A surface that mixes exposed hydrophobic side chains with many charges poses a double problem: a binder must cover the greasy groups while giving nearby polar groups a partner or leaving them in water. This site on a bacterial DsrE family protein was such a surface, and the binder was a nanobody. All structures and binding outcomes described here were computational predictions, and none came from an assay.

Target sequence: MGLAMGMVPGFAKTKRKKHWVVFEVNVAGPEAWQGILNNVENLQKAFGCENAEIEVGAHGKGLGLIEKSNEAMQERLKQISDAGVIFAACENTMRRMNVKKADLMPFAITVDSGVDEVVRKQEAGWSYIKAGS

Starting nanobody: QVKLEESGGGSVQAGGSLRLSCAASGHTYDYYYLGWFRQVPGKEREGVARIRHNGVSIWYADSVRDRFTISQDNAKNTVYLQMNSLKLEDTAIYYCTLRYLSRYIPSEDADVWGQGTQVTVSS

Computed backbone of the complex, before any changes:
């Protein structure tokens, strides 16, 4: 019926598929956090840093991952952030725990609600990883 | 709406230097990168360098890391790319870019693109 014609004039190079990944971190503890960061770095290796957009959303007990008081992780988190990974703190968790922006790692950002952000990102096509289980 | 305006492109002999500037106008209320991409005709765009607002994070492509320096002014609305020890392969159109850090909709490598400025390195 329909003719699918002329769909490839100047057959443009298709841009590489960029991967969009959001990690949800809601657990505490250095062993769990190390495992989560290993997975983030493994994705960066597998896809290449320029080919992946990775956000790590911390809420609930996971907020401790990106607090300044987490001295053991500061250098590793900085390196991962410099490579392009976004660390985001849930503002609802921060309010509940009386954590201020100044208490977070300097490269961290804040988002209104960690759960809503994960839902909306999945609806927009991000791959979701629940970390720390 | 944010607008990006580049300047400083031109021609230079290999080994020389150029400084690109990019003025951002309009308001951004969220977290973002300002940075640079470049494109050689017939090839894909590639990231060159980017800087977080307030300078807390800087990234360089491996091909430029020890030769290019990204910086910004105190008002955080202008970003600079100092390009030293230029090589023939640095010839490209250089685009200033802005990318918001928290986004929902998957999109291109940047959210706002400048018009581009030509850099030509000759032997």
């Amino acid at each position: 019926m329909g003719l699918a014609m002329g769909m490839v004039p100047g057959f443009a190079k298709t841009k590489r598929k960029k991967h969009w990944v959001v990690f949800e971190v809601n657990v505490a503890g250095p062993e769990a956090w190390q495992g989560i960061l290993n997975n983030v770095e493994n994705l960066q290796k597998a896809f290449g840093c320029e080919n992946a957009e990775i956000e790590v959303g911390a809420h609930g007990k996971g907020l401790g991952l990106i607090e300044k008081s987490n001295e053991a992780m500061q250098e590793r988190l900085k390196q991962i952030s410099d490579a392009g990974v976004i660390f985001a703190a849930c503002e609802n968790t921060m309010r509940r725990m009386n954590v201020k922006k100044a208490d977070l790692m300097p490269f961290a950002i804040t988002v209104d609600s960690g759960v809503d952000e994960v839902v909306r990102k999945q609806e927009a096509g991000w791959s979701y990883i629940k970390a720390g289980s | 709406q944010v607008k990006l305006e580049e300047s400083g492109g031109g021609s230079v002999q290999a080994g020389g230097s150029l400084r690109l500037s990019c003025a951002a106008s309009g308001h951004t209320y969220d977290y973002y990168y300002l940075g640079w991409f470049r494109q050689v005709p017939g090839k894909e765009r590639e990231g060159v360098a980017r800087i977080r607002h307030n300078g807390v994070s800087i990234w360089y492509a491996d091909s430029v890391r020890d030769r290019f320096t990204i910086s910004q002014d105190n008002a955080k609305n202008t970003v600079y790319l100092q390009m030293n020890s230029l090589k023939l392969e640095d010839t490209a159109i250089y685009y200033c870019t802005l990318r918001y850090l928290s986004r929902y909709i998957p999109s291109e490598d940047a959210d706002v693109w400048g018009q581009g400025t030509q850099v030509t390195v000759s032997s």

Residues were numbered sequentially along each chain, without an antibody numbering scheme. In the starting model, binder Y31 in CDR1 lay against target K101 and I109, and CDR2 met target E50, D82 and F107. CDR3 reached from target I86 and I109 across to W20, A124 and W126. This design served as the current lead until a variant bettered it.

Round 1 tried R50T+S57M+W59Y+R103K and gave a large predicted loss. In the current lead, binder S57 hydrogen-bonded to target D82, binder W59 rested on target E50, and binder R103 on target W20, while binder R50 only grazed the surface. The variant could not be placed reliably, and no single change could be blamed.

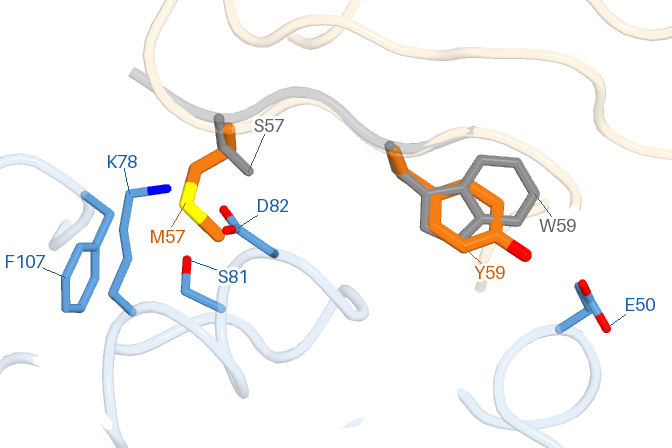
W59Y and S57M are shown near target E50, S81 and D82, with the variant laid onto the earlier pose, old side chains gray, new ones orange and target residues blue. These views use one predicted model apiece and draw its polar contacts as dashes; the text counts only contacts that most of the models share.

In round 2, S57K alone produced a large predicted loss. Lysine might seem a natural partner for target D82, but no dependable binding geometry emerged. The short serine hydroxyl probably fitted where a long side chain could not.

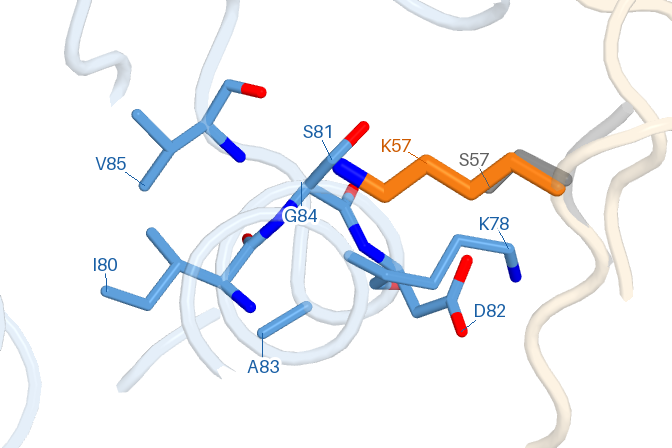
S57K is laid onto the earlier pose beside target K78, S81 and D82.

Round 3 made R103Y+P106A+S107R+E108D in CDR3, and the predicted loss was large. Binder P106 had nestled against target W20, A124 and W126. Binder R103 and, faintly, S107 had met the same W20, whereas binder E108 had no consistent partner. Without a credible model of the new complex, the four effects could not be separated.

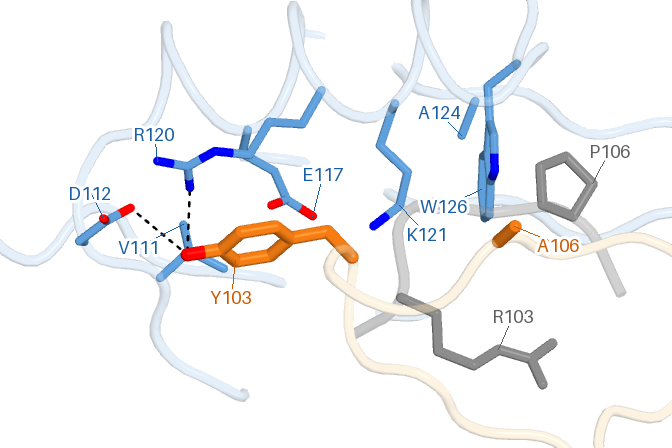
R103Y and P106A appear with target E117, R120, A124 and W126.

Round 4 introduced R52L, a predicted gain that became the current lead. The CDR2 arginine had leaned on target F107 and hydrogen-bonded to its backbone. Leucine gave up the bond but kept the packing, plausibly because a compact hydrocarbon suited the aromatic ring. New hydrogen bonds also joined binder Y31 to target T110, binder N54 to the backbone of target P106, and the backbone of binder V56 to target K78.

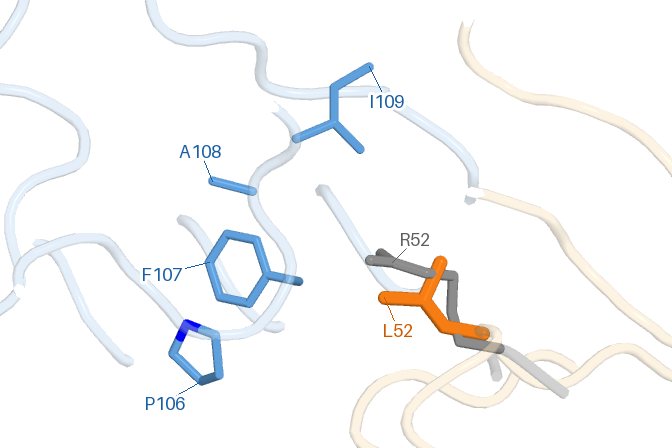
R52L is shown beside target P106, F107 and I109.

With Y31D, round 5 brought a predicted loss. Tyrosine had covered target K101 and I109 and hydrogen-bonded to target T110. Aspartate reached all three, forming a salt bridge with the lysine, yet hydrogen bonds from binder S57 to target D82 and binder Y104 to target E117 disappeared. An exposed charge pair apparently could not replace the broad ring.

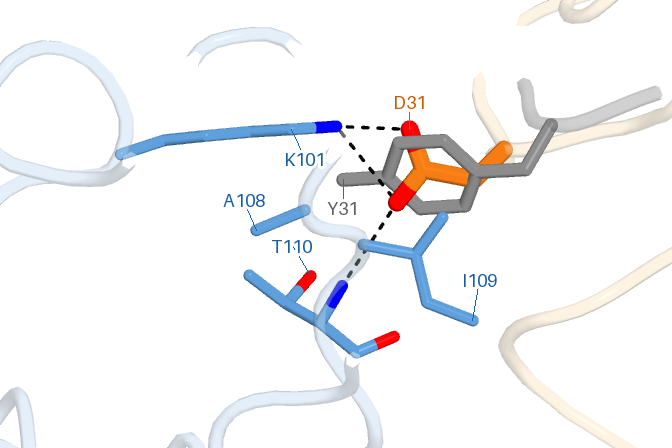
Y31D is shown with target K101, I109 and T110.

Round 6 tested L101I, and a large predicted loss followed. Both isomers packed against target I86 and I109, so the local contacts did not explain it. Branching nearer the backbone may have disturbed CDR3. Elsewhere, binder W59 left target E50 and binder Y104 lost its bond to target E117, although binder Y31 gained one to the backbone of target T110.

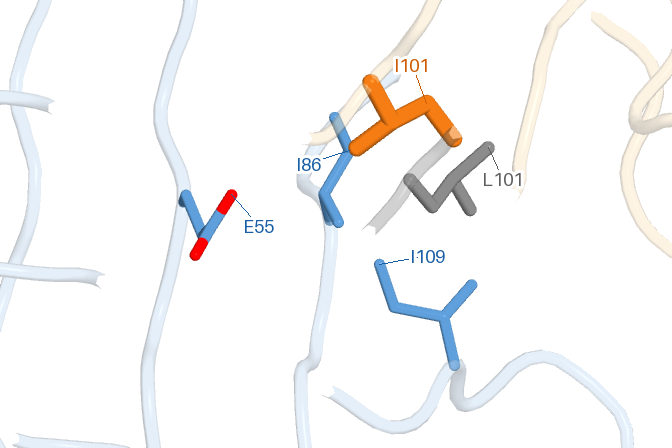
L101I appears beside target E55, I86 and I109.

Y31Q+R50S+L101V+P106M, in round 7, led to a large predicted loss. Three changes replaced residues that covered hydrophobic target groups, and the fourth removed binder R50, by then hydrogen-bonded to the backbone of target A83. The variant found no convincing placement, leaving each change's share unknown.

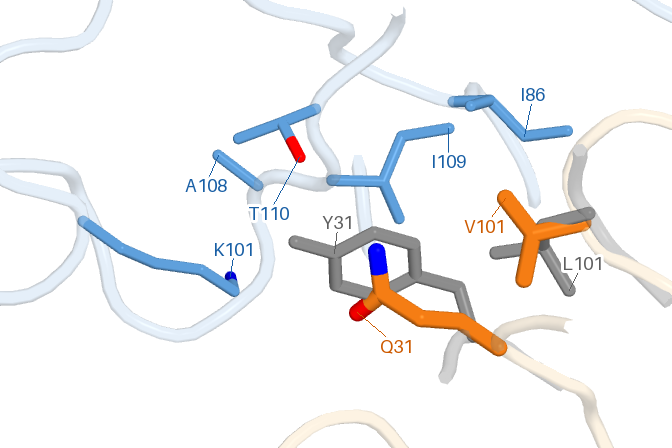
Y31Q and L101V are shown with target I86, K101, I109 and T110.

Round 8 made S57Y, for a large predicted loss. The serine had hydrogen-bonded to target S81, including its backbone, and to target D82; with tyrosine, the complex could not be modelled with confidence. Methionine, lysine and tyrosine were all much bigger than serine, suggesting a tight polar niche.

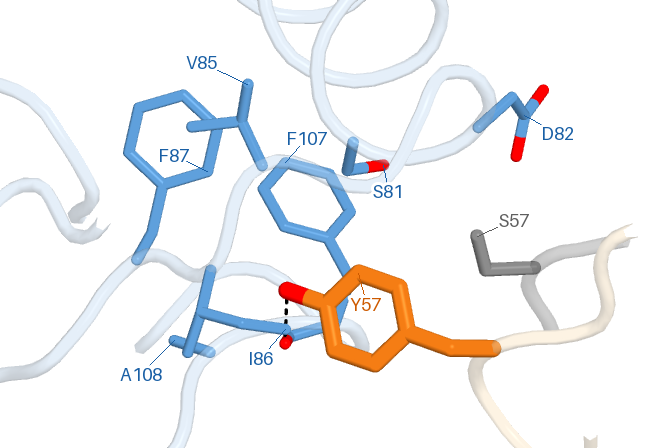
S57Y is drawn among target S81, D82, V85 and F107.

In round 9, D30K yielded a predicted gain and joined R52L in the current lead. Neither side chain at this CDR1 position held a lasting target contact, although neighbouring binder Y31 acquired a hydrogen bond to the backbone of target T110. The charge reversal may have acted indirectly, through loop shape or longer-range electrostatics.

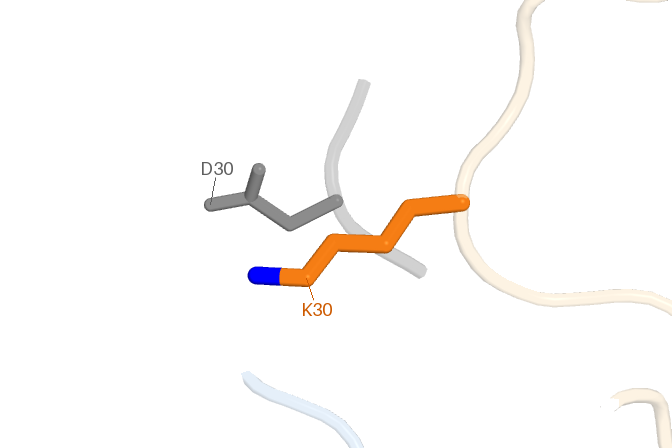
D30K is shown with no target residue close enough to draw.

Round 10 tried A110L in CDR3, and the result was a large predicted loss. Neither residue engaged the target steadily, but the binder shifted, bringing its Y33 onto target G10 and F11 and its F37 onto target V8. Binder R50, W59 and Y104 lost contacts with target A83, E50 and W126, respectively. In this setting, the extra bulk seemed to displace the binder without finding a partner.

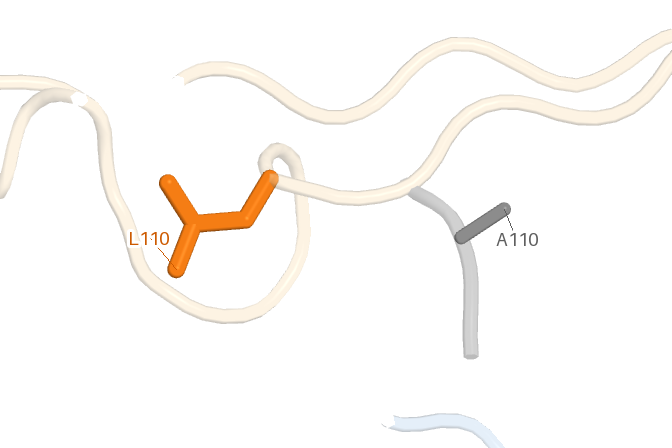
A110L is shown with the old binder laid onto the new pose and no target residue near enough to draw.

A predicted loss followed L101A in round 11. Alanine only brushed target I86 and I109, which leucine had covered. Binder Y33 came to rest on target I86, while binder R50 lost its bond to target A83. A methyl group was probably too small for this patch, and the earlier isoleucine result suggested that shape mattered too.

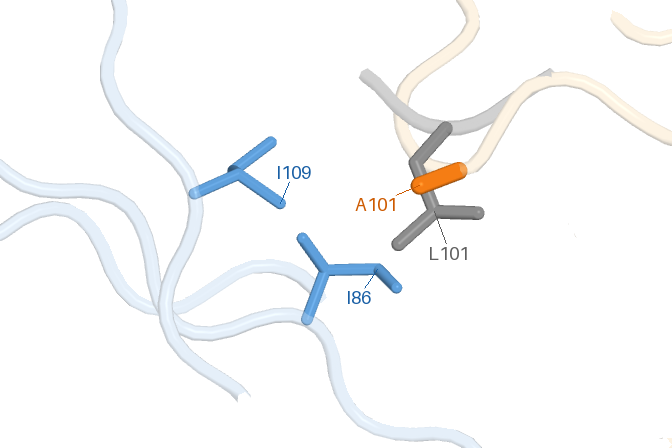
L101A is shown facing target I86 and I109.

Round 12 introduced S107V and gave a large predicted loss. Like serine, this CDR3 valine scarcely reached target W20. The binder moved and its P106 parted from target W126, so packing was apparently surrendered with nothing in return.

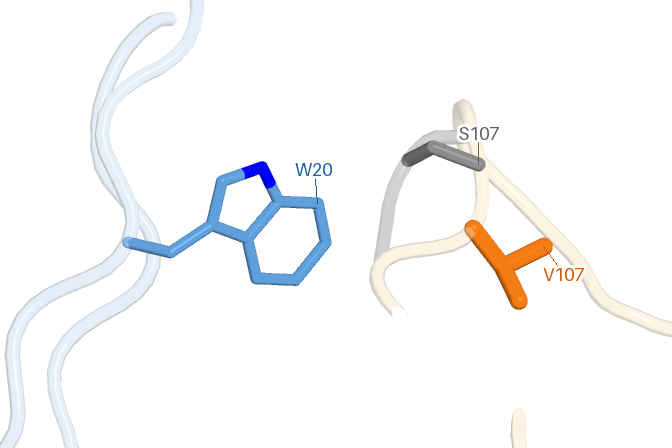
S107V appears next to target W20.

For D111Y, round 13 returned a predicted loss. The CDR3 aspartate had lacked a regular partner, and tyrosine added a hydrogen bond to target E53. However, the pose changed and binder P106 again left target W126, which may have outweighed the new bond.

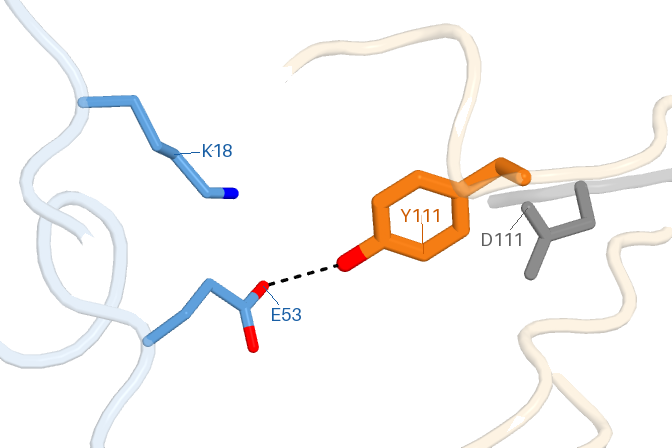
D111Y is shown with target K18 and E53.

Round 14 tested Y31S, which ended in a predicted loss. Serine kept only a glancing contact with target I109, giving up the packing against target K101 and T110 and the hydrogen bonds to the latter. A new salt bridge from binder R103 to target E53 did not compensate. As with aspartate, the missing ring was the likely cause.

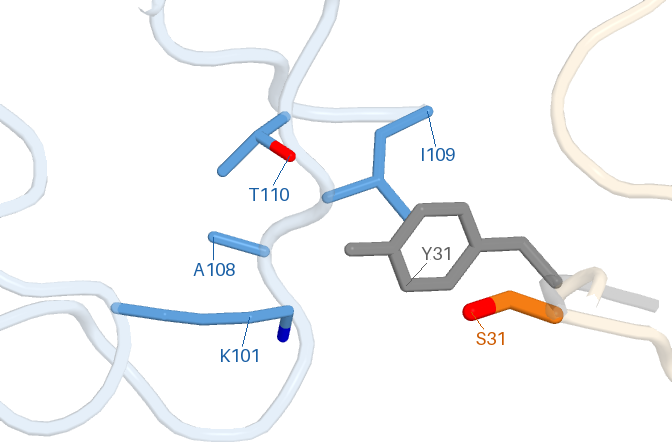
Y31S is drawn beside target K101, I109 and T110.

Round 15 combined V56A+S107V+A110L+D111Y for a predicted gain, and all four entered the current lead. In a shifted pose, binder V107, L110 and Y111 all packed against target W20, which their predecessors had grazed at most. Binder V107 also met target G125 and W126 and made a backbone-to-backbone hydrogen bond with target A124, while binder Y111 bonded to target E53. In CDR2, A56 stayed against target P106 and F107 but lost valine's backbone bond to target K78.

Elsewhere, binder Y33 settled on target I86 and binder E44 bonded to the backbone of target R16. In exchange, binder E46 approached the like-charged target E50, and binder R50, Y104 and P106 lost contacts with target A83, W126 and W20, respectively. Each CDR3 change had been a loss alone, so they may have cooperated as a hydrophobic cluster, though V56A was never isolated and could have contributed.

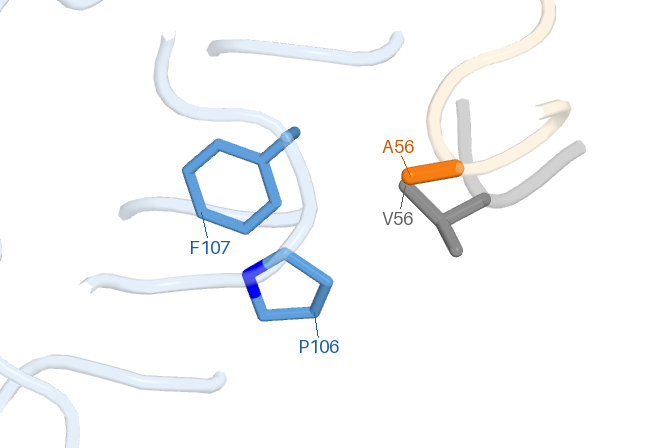
V56A is shown against target P106 and F107.

Round 16 made Y33T, with predicted binding essentially unchanged, and the current lead was kept. Threonine in CDR1 lost tyrosine's contact with target I86, and binder R50 lost its links to target E53 and G84. Meanwhile, binder L110 reached target W126 and binder E46 no longer crowded target E50, so the effects may have cancelled.

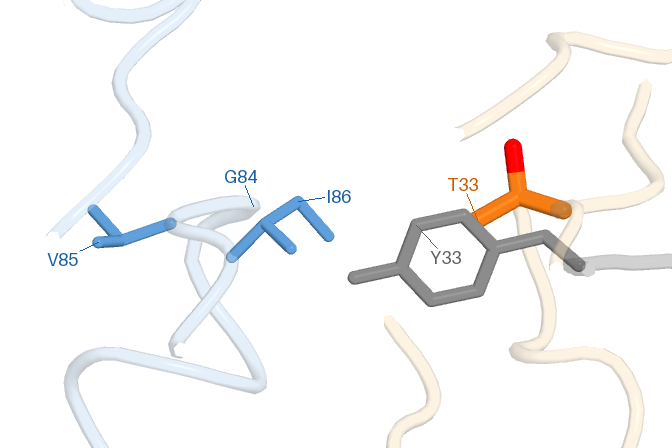
Y33T appears with target G84, V85 and I86.

The best design was that of round 15, D30K+R52L+V56A+S107V+A110L+D111Y, a large predicted gain over the start with a confidently modelled interface.

Final nanobody: QVKLEESGGGSVQAGGSLRLSCAASGHTYKYYYLGWFRQVPGKEREGVARILHNGASIWYADSVRDRFTISQDNAKNTVYLQMNSLKLEDTAIYYCTLRYLSRYIPVEDLYVWGQGTQVTVSS

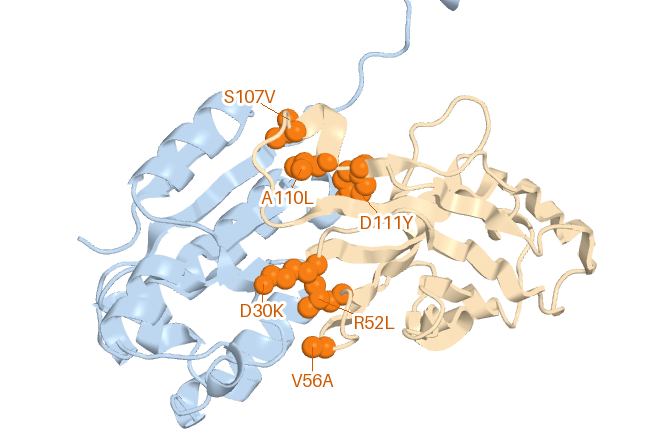
The whole final complex is shown with the target pale blue, the binder pale orange and side chains that differ from the start as orange spheres.

For this target, the predictions favored well-fitted cover for each hydrophobic patch: tyrosine at binder position 31 over target K101, I109 and T110, leucine at binder 52 on target F107, and leucine at binder 101 on target I86 and I109. Around target W20 they favored binder V107, L110 and Y111, but only when introduced together, alongside A56. Polar support in the model came from the small binder S57 at target S81 and D82, and from binder R50 and R99 paired with target E53, while binder W59 and Y104 lay along target helices. The predictions disfavored bulk at binder position 57, small polar residues at 31, shorter or beta-branched residues at 101, and any one member of the CDR3 cluster added alone.